# Design review: a minibinder for a Chloroflexus MerR regulator

The target was a MerR family transcriptional regulator from Chloroflexus, possibly a single domain of it.

Target sequence: MHIRDLARQTGVSPKTIRYYEQIGLLPPPQRAENNYRCYTQADVERLRFIVGARSLDLSLREIAAILAISDHGEAPCTEMINTLDHHITAIDRRIADLQALRGLLIGLRQQGDQNATLWEDCVCALVRDRVSIAERNAGSDRA

Starting binder sequence: GPSFEERLAELLERAAYLFEMFLEDDDDDDDDDDDDDDEDAEEFMALFADLLDEFRDLIREYAQ

Co-folded model of the target and the binder:
């Protein structure tokens, strides 16, 4: 596939794809006779991983370290395991934050249903109530 | 592990590539869907901020 197809499937611009190739995050692509960059499904998967990791605020250095472990081909050493554990912990924290945000949005949605007339008249009032709902949800975690 | 000079050289090389790819016109591909300069600027700033954070981390490690 061409760089444009890779960009569409991953949401990464061609300039950024070329940058990742230059810094070694992506392997050098094969070139066709007309000097097209040719990419494979493995390139799509690798680039989707990079995109996902960046959306979790991992630095390119951190992403490179994880990819180096994945590319290693042997069982990870203690230092590699510690690197992976660090990233797993950071990801778990972000999952918890996203779950808290999701709970906030569900609460706002429920209050909008209960106050449909108020919702239709004043969206700003519903946004202001967001803080109060977040406080109640954080304190009302009962099994 | 890599020395301070090795890590610094790597970061400087990445900076050079970043500026080359985003601040210079390059016509070596036939894909010209690049019709939104604001998206390129946002992506450049995100990559540059990440690079700056790595520079700061490197300096902090050696300042200890």
């Amino acid at each position: 596939m061409h760089i444009r197809d890779l960009a569409r499937q991953t949401g990464v611009s061609p300039k950024t794809i070329r940058y990742y190739e230059q810094i070694g995050l992506l392997p050098p692509p094969q070139r066709a006779e007309n000097n097209y960059r040719c990419y494979t499904q493995a390139d799509v998967e690798r680039l989707r991983f990079i995109v996902g990791a960046r959306s979790l605020d991992l630095s390119l250095r951190e992403i490179a370290a994880i990819l180096a472990i994945s590319d290693h081909g042997e069982a990870p050493c203690t230092e590699m395991i510690n690197t992976l554990d660090h990233h797993i912990t950071a990801i778990d924290r972000r999952i918890a934050d996203l779950q808290a945000l999701r709970g906030l949005l569900i609460g706002l949605r429920q209050q909008g249903d209960q106050n449909a007339t108020l919702w239709e008249d004043c969206v700003c009032a519903l946004v202001r109530d967001r803080v109060s709902i977040a406080e109640r949800n954080a304190g009302s975690d009962r099994a | 592990g890599p020395s301070f000079e090795e890590r610094l050289a790597e970061l400087l090389e990445r900076a050079a590539y970043l500026f080359e790819m985003f601040l210079e016109d390059d016509d070596d591909d036939d894909d010209d869907d690049d019709d939104d300069d604001d998206e390129d600027a946002e992506e450049f700033m995100a990559l540059f901020a990440d690079l700056l954070d790595e520079f700061r981390d490197l300096i902090r490690e050696y300042a200890q």

All structures and binding outcomes described here were predicted by computation, and none was measured.

## 1. F22L, D30V, D31Y and L47E

The first variant combined F22L, D30V, D31Y and L47E, and computed binding went down. In the starting binder, F22 on helix 1 lay against target K15 and T16, loop residues D30 and D31 met target Y36 and R4 respectively, and L47 on helix 2 rested against target Y19 and Y20. The variant could not be placed reliably. A carboxylate facing those aromatic rings was a plausible cost, though L47E was not tested alone. The starting sequence remained the working design.

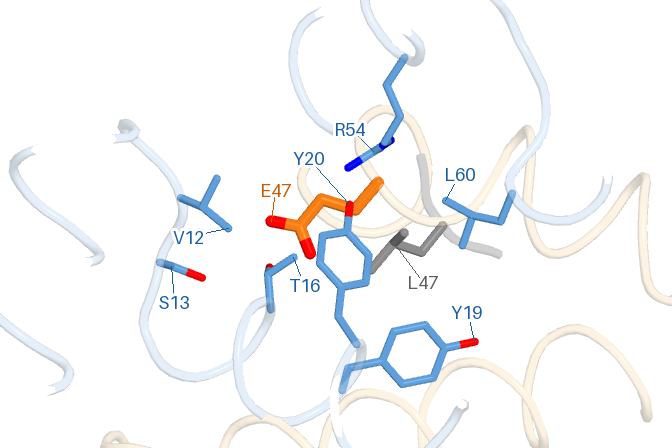
L47E overlaid on the earlier pose near target T16, Y19 and Y20, with the old side chain gray, the new one orange and target residues blue. Throughout, dashed lines are the polar contacts of just the one model drawn; only those that persist from model to model count as bonds in the text.

## 2. R14K

With R14K, predicted binding improved. Both arginine and lysine at this helix 1 position lay against target I23, so the contacts did not explain the gain. Lysine's flexible chain may have suited that nonpolar neighbor better than arginine's broad guanidinium group. K14 entered the working design.

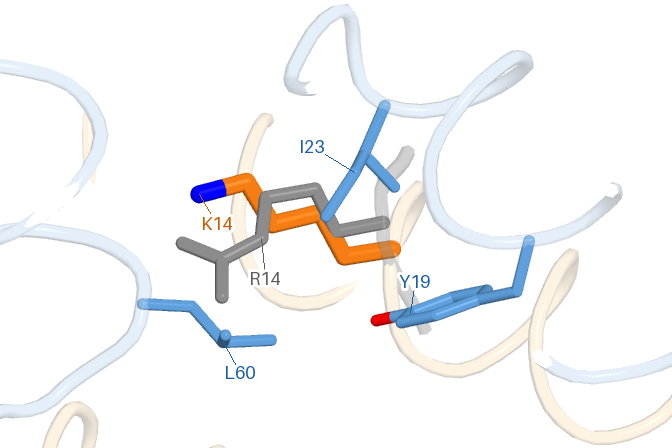
R14K beside target Y19, I23 and L60.

## 3. Y17I

Y17I left predicted binding essentially unchanged. Isoleucine on helix 1 kept the tyrosine's contacts with target Y19 and Q22, suggesting that a ring was not essential there. However, the binder shifted, and its F22 lost contact with target T16. The working design kept Y17.

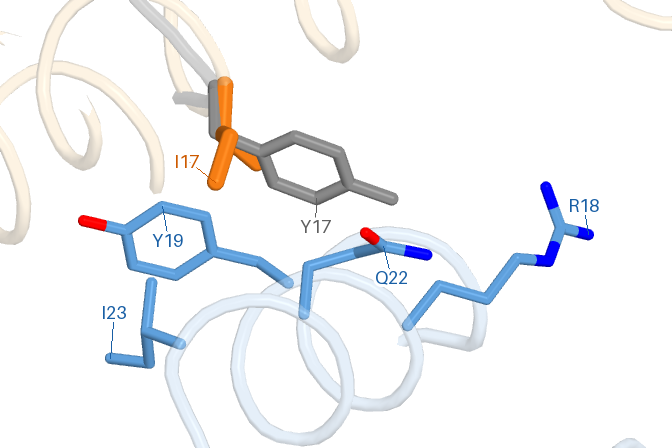
Y17I with target R18, Y19, Q22 and I23.

## 4. F22D

F22D was computed to be strongly unfavorable. The phenylalanine had covered target K15 and T16, and with aspartate no dependable binding arrangement emerged. Although an acid might seem a natural partner for lysine, this site probably needed a large nonpolar surface against the lysine's carbon chain and the threonine's methyl group. F22 was retained.

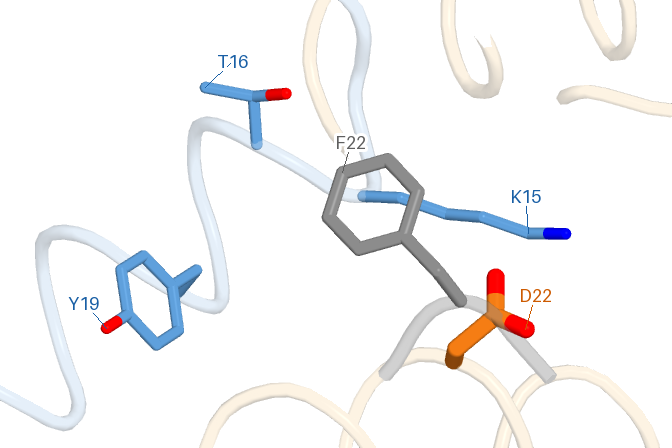
F22D near target K15, T16 and Y19.

## 5. M21I

Computed binding went up with M21I. Methionine at this helix 1 position had touched target R18 and Y19, whereas isoleucine also reached K15 and Q22. Its branched, less flexible side chain may have fitted more snugly along the target helix. I21 joined K14 in the working design.

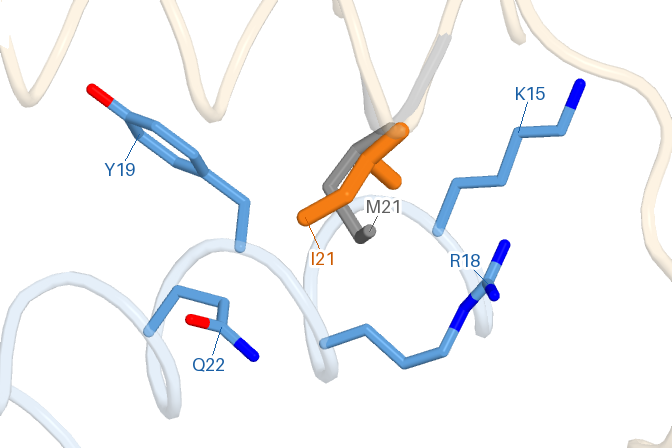
M21I among target K15, R18, Y19 and Q22.

## 6. K14R, Y17F, I21M and E39D

When K14R, Y17F, I21M and E39D were combined, the modelled interface deteriorated sharply. Binder K14, Y17 and I21 had together covered target K15, R18, Y19, Q22 and I23, while E39 on helix 2 had no lasting partner. The variant's placement was uncertain. Undoing both earlier gains probably contributed, but the effects of Y17F and E39D could not be separated out. None was kept.

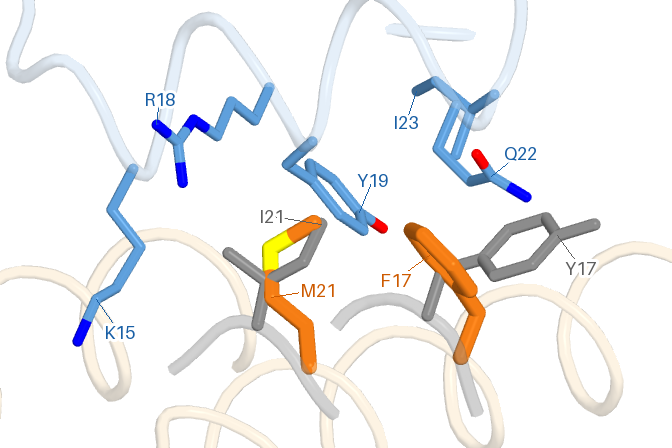
I21M and Y17F with target K15, R18, Y19, Q22 and I23.

## 7. D27E

D27E was computed to be roughly neutral. The loop aspartate had made no consistent contact, and the longer glutamate reached target R18 to form a salt bridge. Exposed charge pairs often repay little more than the cost of shedding water and ordering a loop, which may have applied here. The working design stayed as it was.

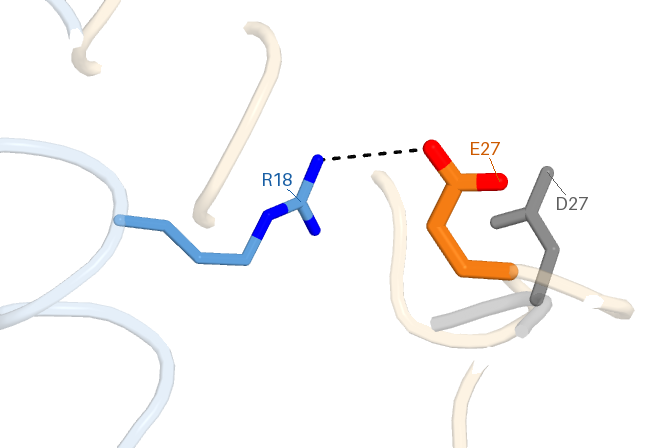
D27E and target R18.

## 8. D40Q

Predicted binding held level with D40Q. On helix 2, a salt bridge to target K15 gave way to a hydrogen bond and close contact with the same lysine. Hydrogen bonds also appeared between the binder's F22 backbone and target K15, and between binder E43 and the target's S13 backbone. These may only have offset the lost charge pair, and the substitution was not adopted.

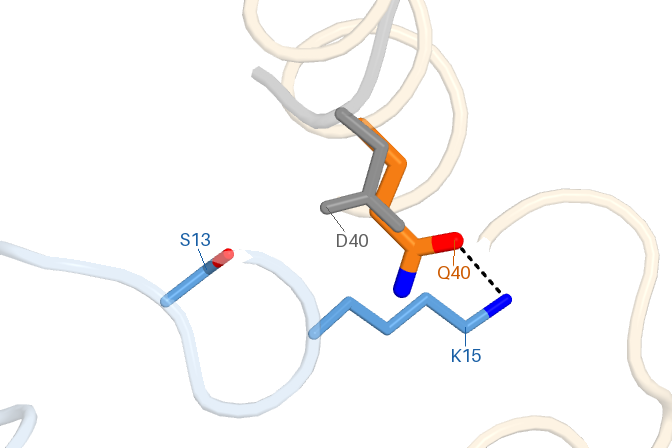
D40Q beside target S13 and K15.

## 9. Y17I, D30E, A46D and L52M

Together, Y17I, D30E, A46D and L52M greatly reduced predicted binding. Binder Y17 had contacted target Y19 and Q22, D30 had grazed target R4, and on helix 2 A46 had grazed target R54 while L52 had no regular partner. No reliable complex was obtained. Y17I had been tolerated in an earlier background, which pointed to the other substitutions or to the combination, but the contacts did not settle the cause. The variant was dropped.

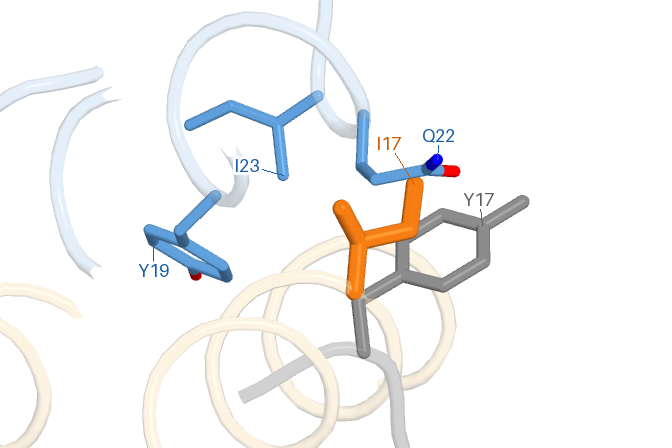
Y17I overlaid on the earlier pose, with target Y19, Q22 and I23.

## 10. Y17R

Y17R was computed to be unfavorable. Arginine still met target Y19 and Q22, so no lost contact accounted for the decline. Since isoleucine had been tolerated, the position seemed to prefer an uncharged, largely hydrophobic side chain, perhaps because this target helix already carried positive charge. Y17 stayed.

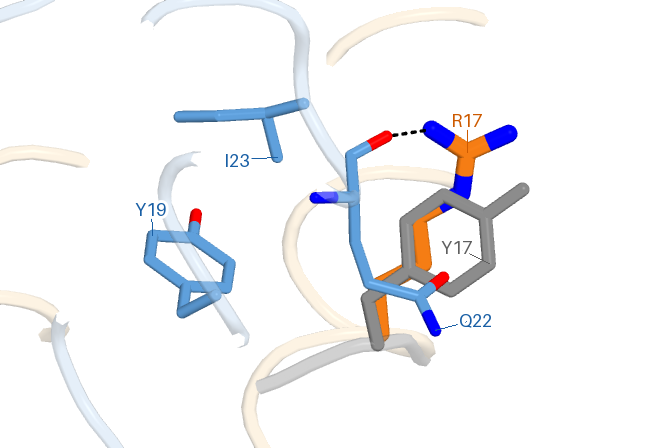
Y17R near target Y19, Q22 and I23.

## 11. D30E

D30E made no appreciable difference to computed binding. The loop aspartate had only brushed target R4, and glutamate found no lasting partner, suggesting that this contact mattered little. D30E alone was therefore unlikely to explain variant 9. It was not carried forward.

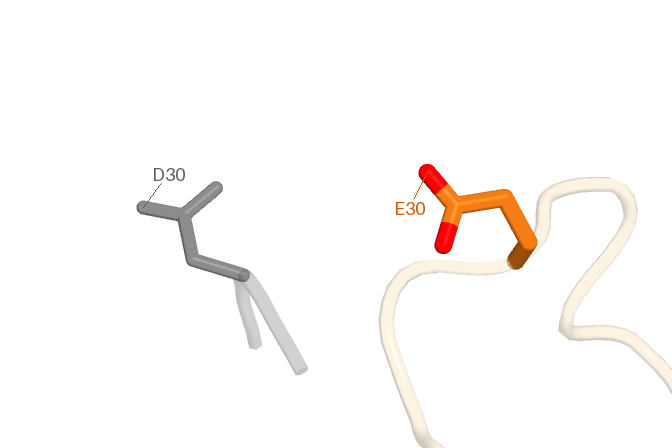
D30E with the old binder overlaid on the new pose and no target residue near enough to draw.

## 12. D29Q, A46Q, D50R and E54L

Computed binding fell steeply with D29Q, A46Q, D50R and E54L. Binder loop residue D29 had formed salt bridges with target R18 and R37. On helix 2, A46 had skimmed target R54, D50 had lain against target S59 and L60 and hydrogen-bonded to the L60 backbone, and E54 had bonded to the backbone of target R61. The variant had no well-defined position. Removing acids from an arginine-rich surrounding while adding another arginine probably spoiled the charge match, though no single substitution could be blamed. All were discarded.

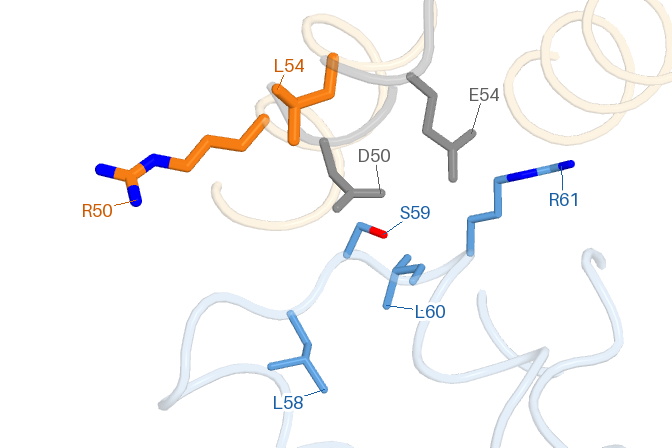
D50R and E54L overlaid on the earlier pose beside target L58, S59, L60 and R61.

## 13. D27E, D34E, E39Q and D40N

With D27E, D34E, E39Q and D40N, the modelled interface improved greatly. Loop positions 27 and 34 made no consistent target contact before or after. Where binder E39 had lacked a partner, Q39 hydrogen-bonded to the backbone of target G11 and touched S13. Binder N40 gave up the aspartate's salt bridge to target K15 but stayed against it and hydrogen-bonded to S13. Binder E43 also gained a bond to the target's S13 backbone, and L47 regained contact with target Y20.

Amides can both donate and accept hydrogen bonds, which may have suited this target loop better than carboxylates. Yet D40Q alone had been neutral, as had D27E, so an amide at position 40 was not in itself an explanation. The gain belonged to the whole set, which entered the working design.

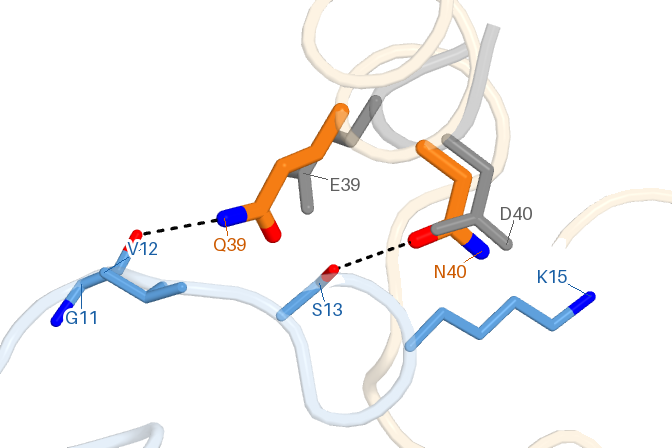
D40N and E39Q with target G11, V12, S13 and K15.

## 14. D28F

After D28F, predicted binding was about the same. Neither aspartate nor phenylalanine at this loop position engaged the target consistently, so the added ring apparently had no target surface to cover. The working design kept D28.

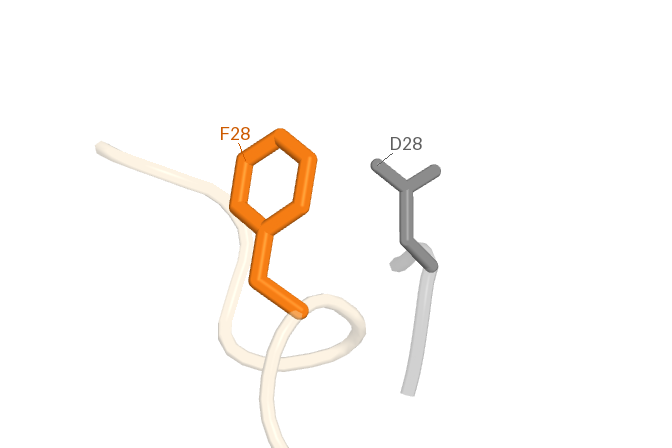
D28F with the old binder overlaid on the new pose and no target residue within drawing range.

## 15. E42R

The charge reversal E42R left computed binding level. Neither side chain at this helix 2 position held a target contact. Farther along the helix, binder D50 lost its contacts with target S59 and L60, including the backbone hydrogen bond, which suggested that these were dispensable in this background. E42 was retained.

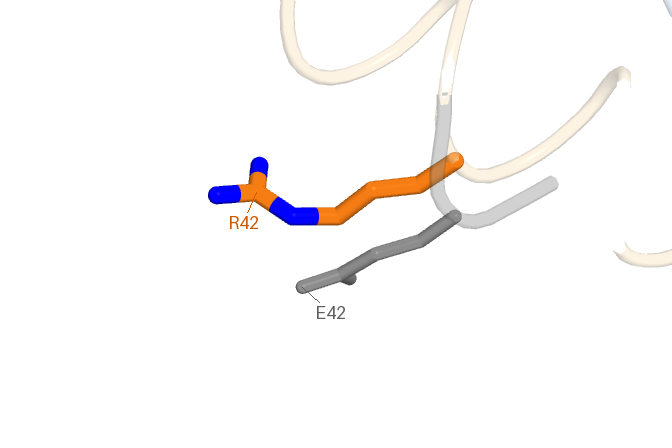
E42R, with no target residue close enough to show.

## 16. I21E, D31T, E43Y and L47Q

The combination of I21E, D31T, E43Y and L47Q was computed to be highly unfavorable. Binder I21 had sat against target K15, R18 and Y19, and L47 against target T16, Y19 and Y20. Binder E43 had hydrogen-bonded to target S13 and T16, while D31 had scarcely reached target R4. The variant could not be positioned with confidence. Polar groups around target Y19 and a bulky ring in place of E43 probably disrupted the central interface, although their shares were unknown. The working design was unaltered.

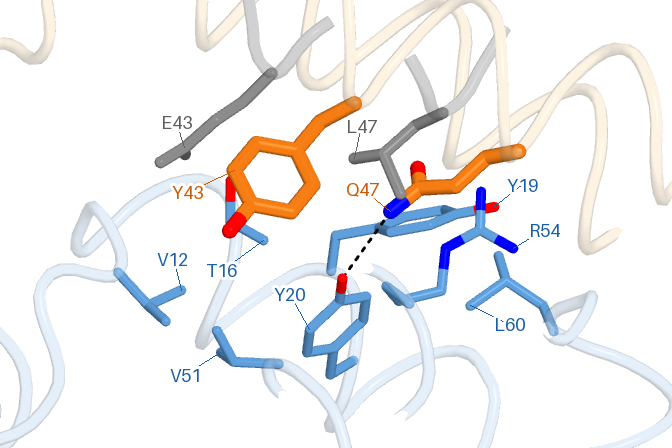
L47Q and E43Y near target T16, Y19, Y20 and R54.

## 17. E20Y

E20Y had little effect on predicted binding. Binder position 20 on helix 1 made no persistent target contact as either glutamate or tyrosine, and presumably faced away from the surface that neighboring I21 covered. The substitution was not kept.

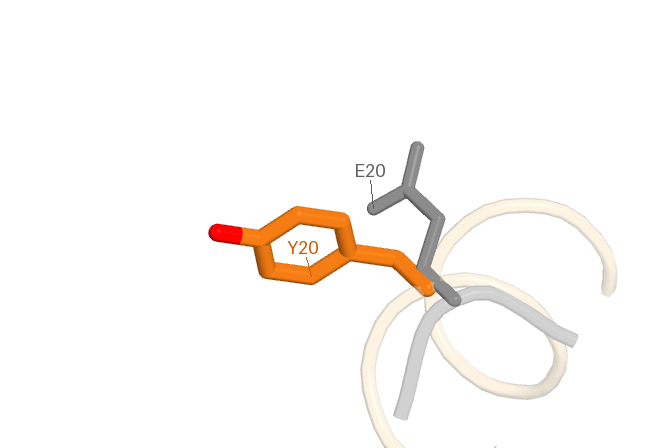
Binder substitution E20Y, with no target residue near enough to appear.

## The final design and what the target wanted

The best design was variant 13, which carried R14K, M21I, D27E, D34E, E39Q and D40N. Its interface was modelled with confidence, and its predicted binding was far better than that of the start.

Final binder sequence: GPSFEERLAELLEKAAYLFEIFLEDDEDDDDDDEDDDDQNAEEFMALFADLLDEFRDLIREYAQ

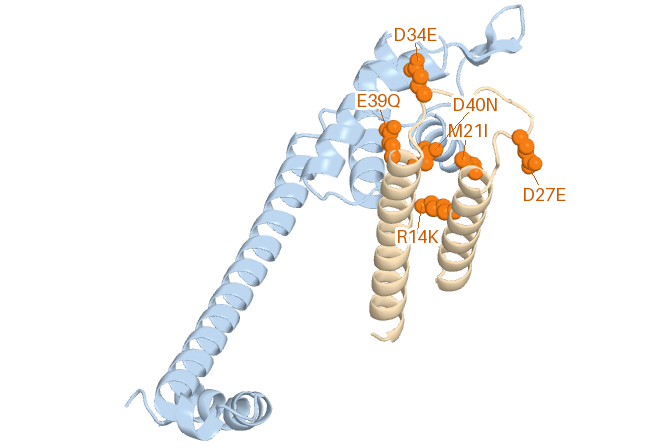
The whole final complex, with the target pale blue, the binder pale orange and side chains that differ from the start as orange spheres.

The predictions favored a hydrophobic patch around target Y19 and its neighbors, supplied by binder Y17, L18, I21, F22 and L47. Isoleucine was preferred to methionine at 21, and position 17 accepted tyrosine or isoleucine. At the edge, lysine was preferred to arginine at 14, against target I23.

Beside this patch, the favored design hydrogen-bonded to target G11, S13 and T16 through the amides Q39 and N40 and the acid E43. Binder acids E24, D50 and E54 faced target R18, R54 and R61 respectively, although an extra loop salt bridge had brought no computed gain. Single substitutions at binder positions 20, 28, 30 and 42 likewise offered nothing.

The predictions argued most directly against aspartate at 22 and arginine at 17. On the weaker evidence of combined substitutions, they also favored keeping 21 and 47 nonpolar, preserving E43, and not stripping away the acids that faced the target's arginines.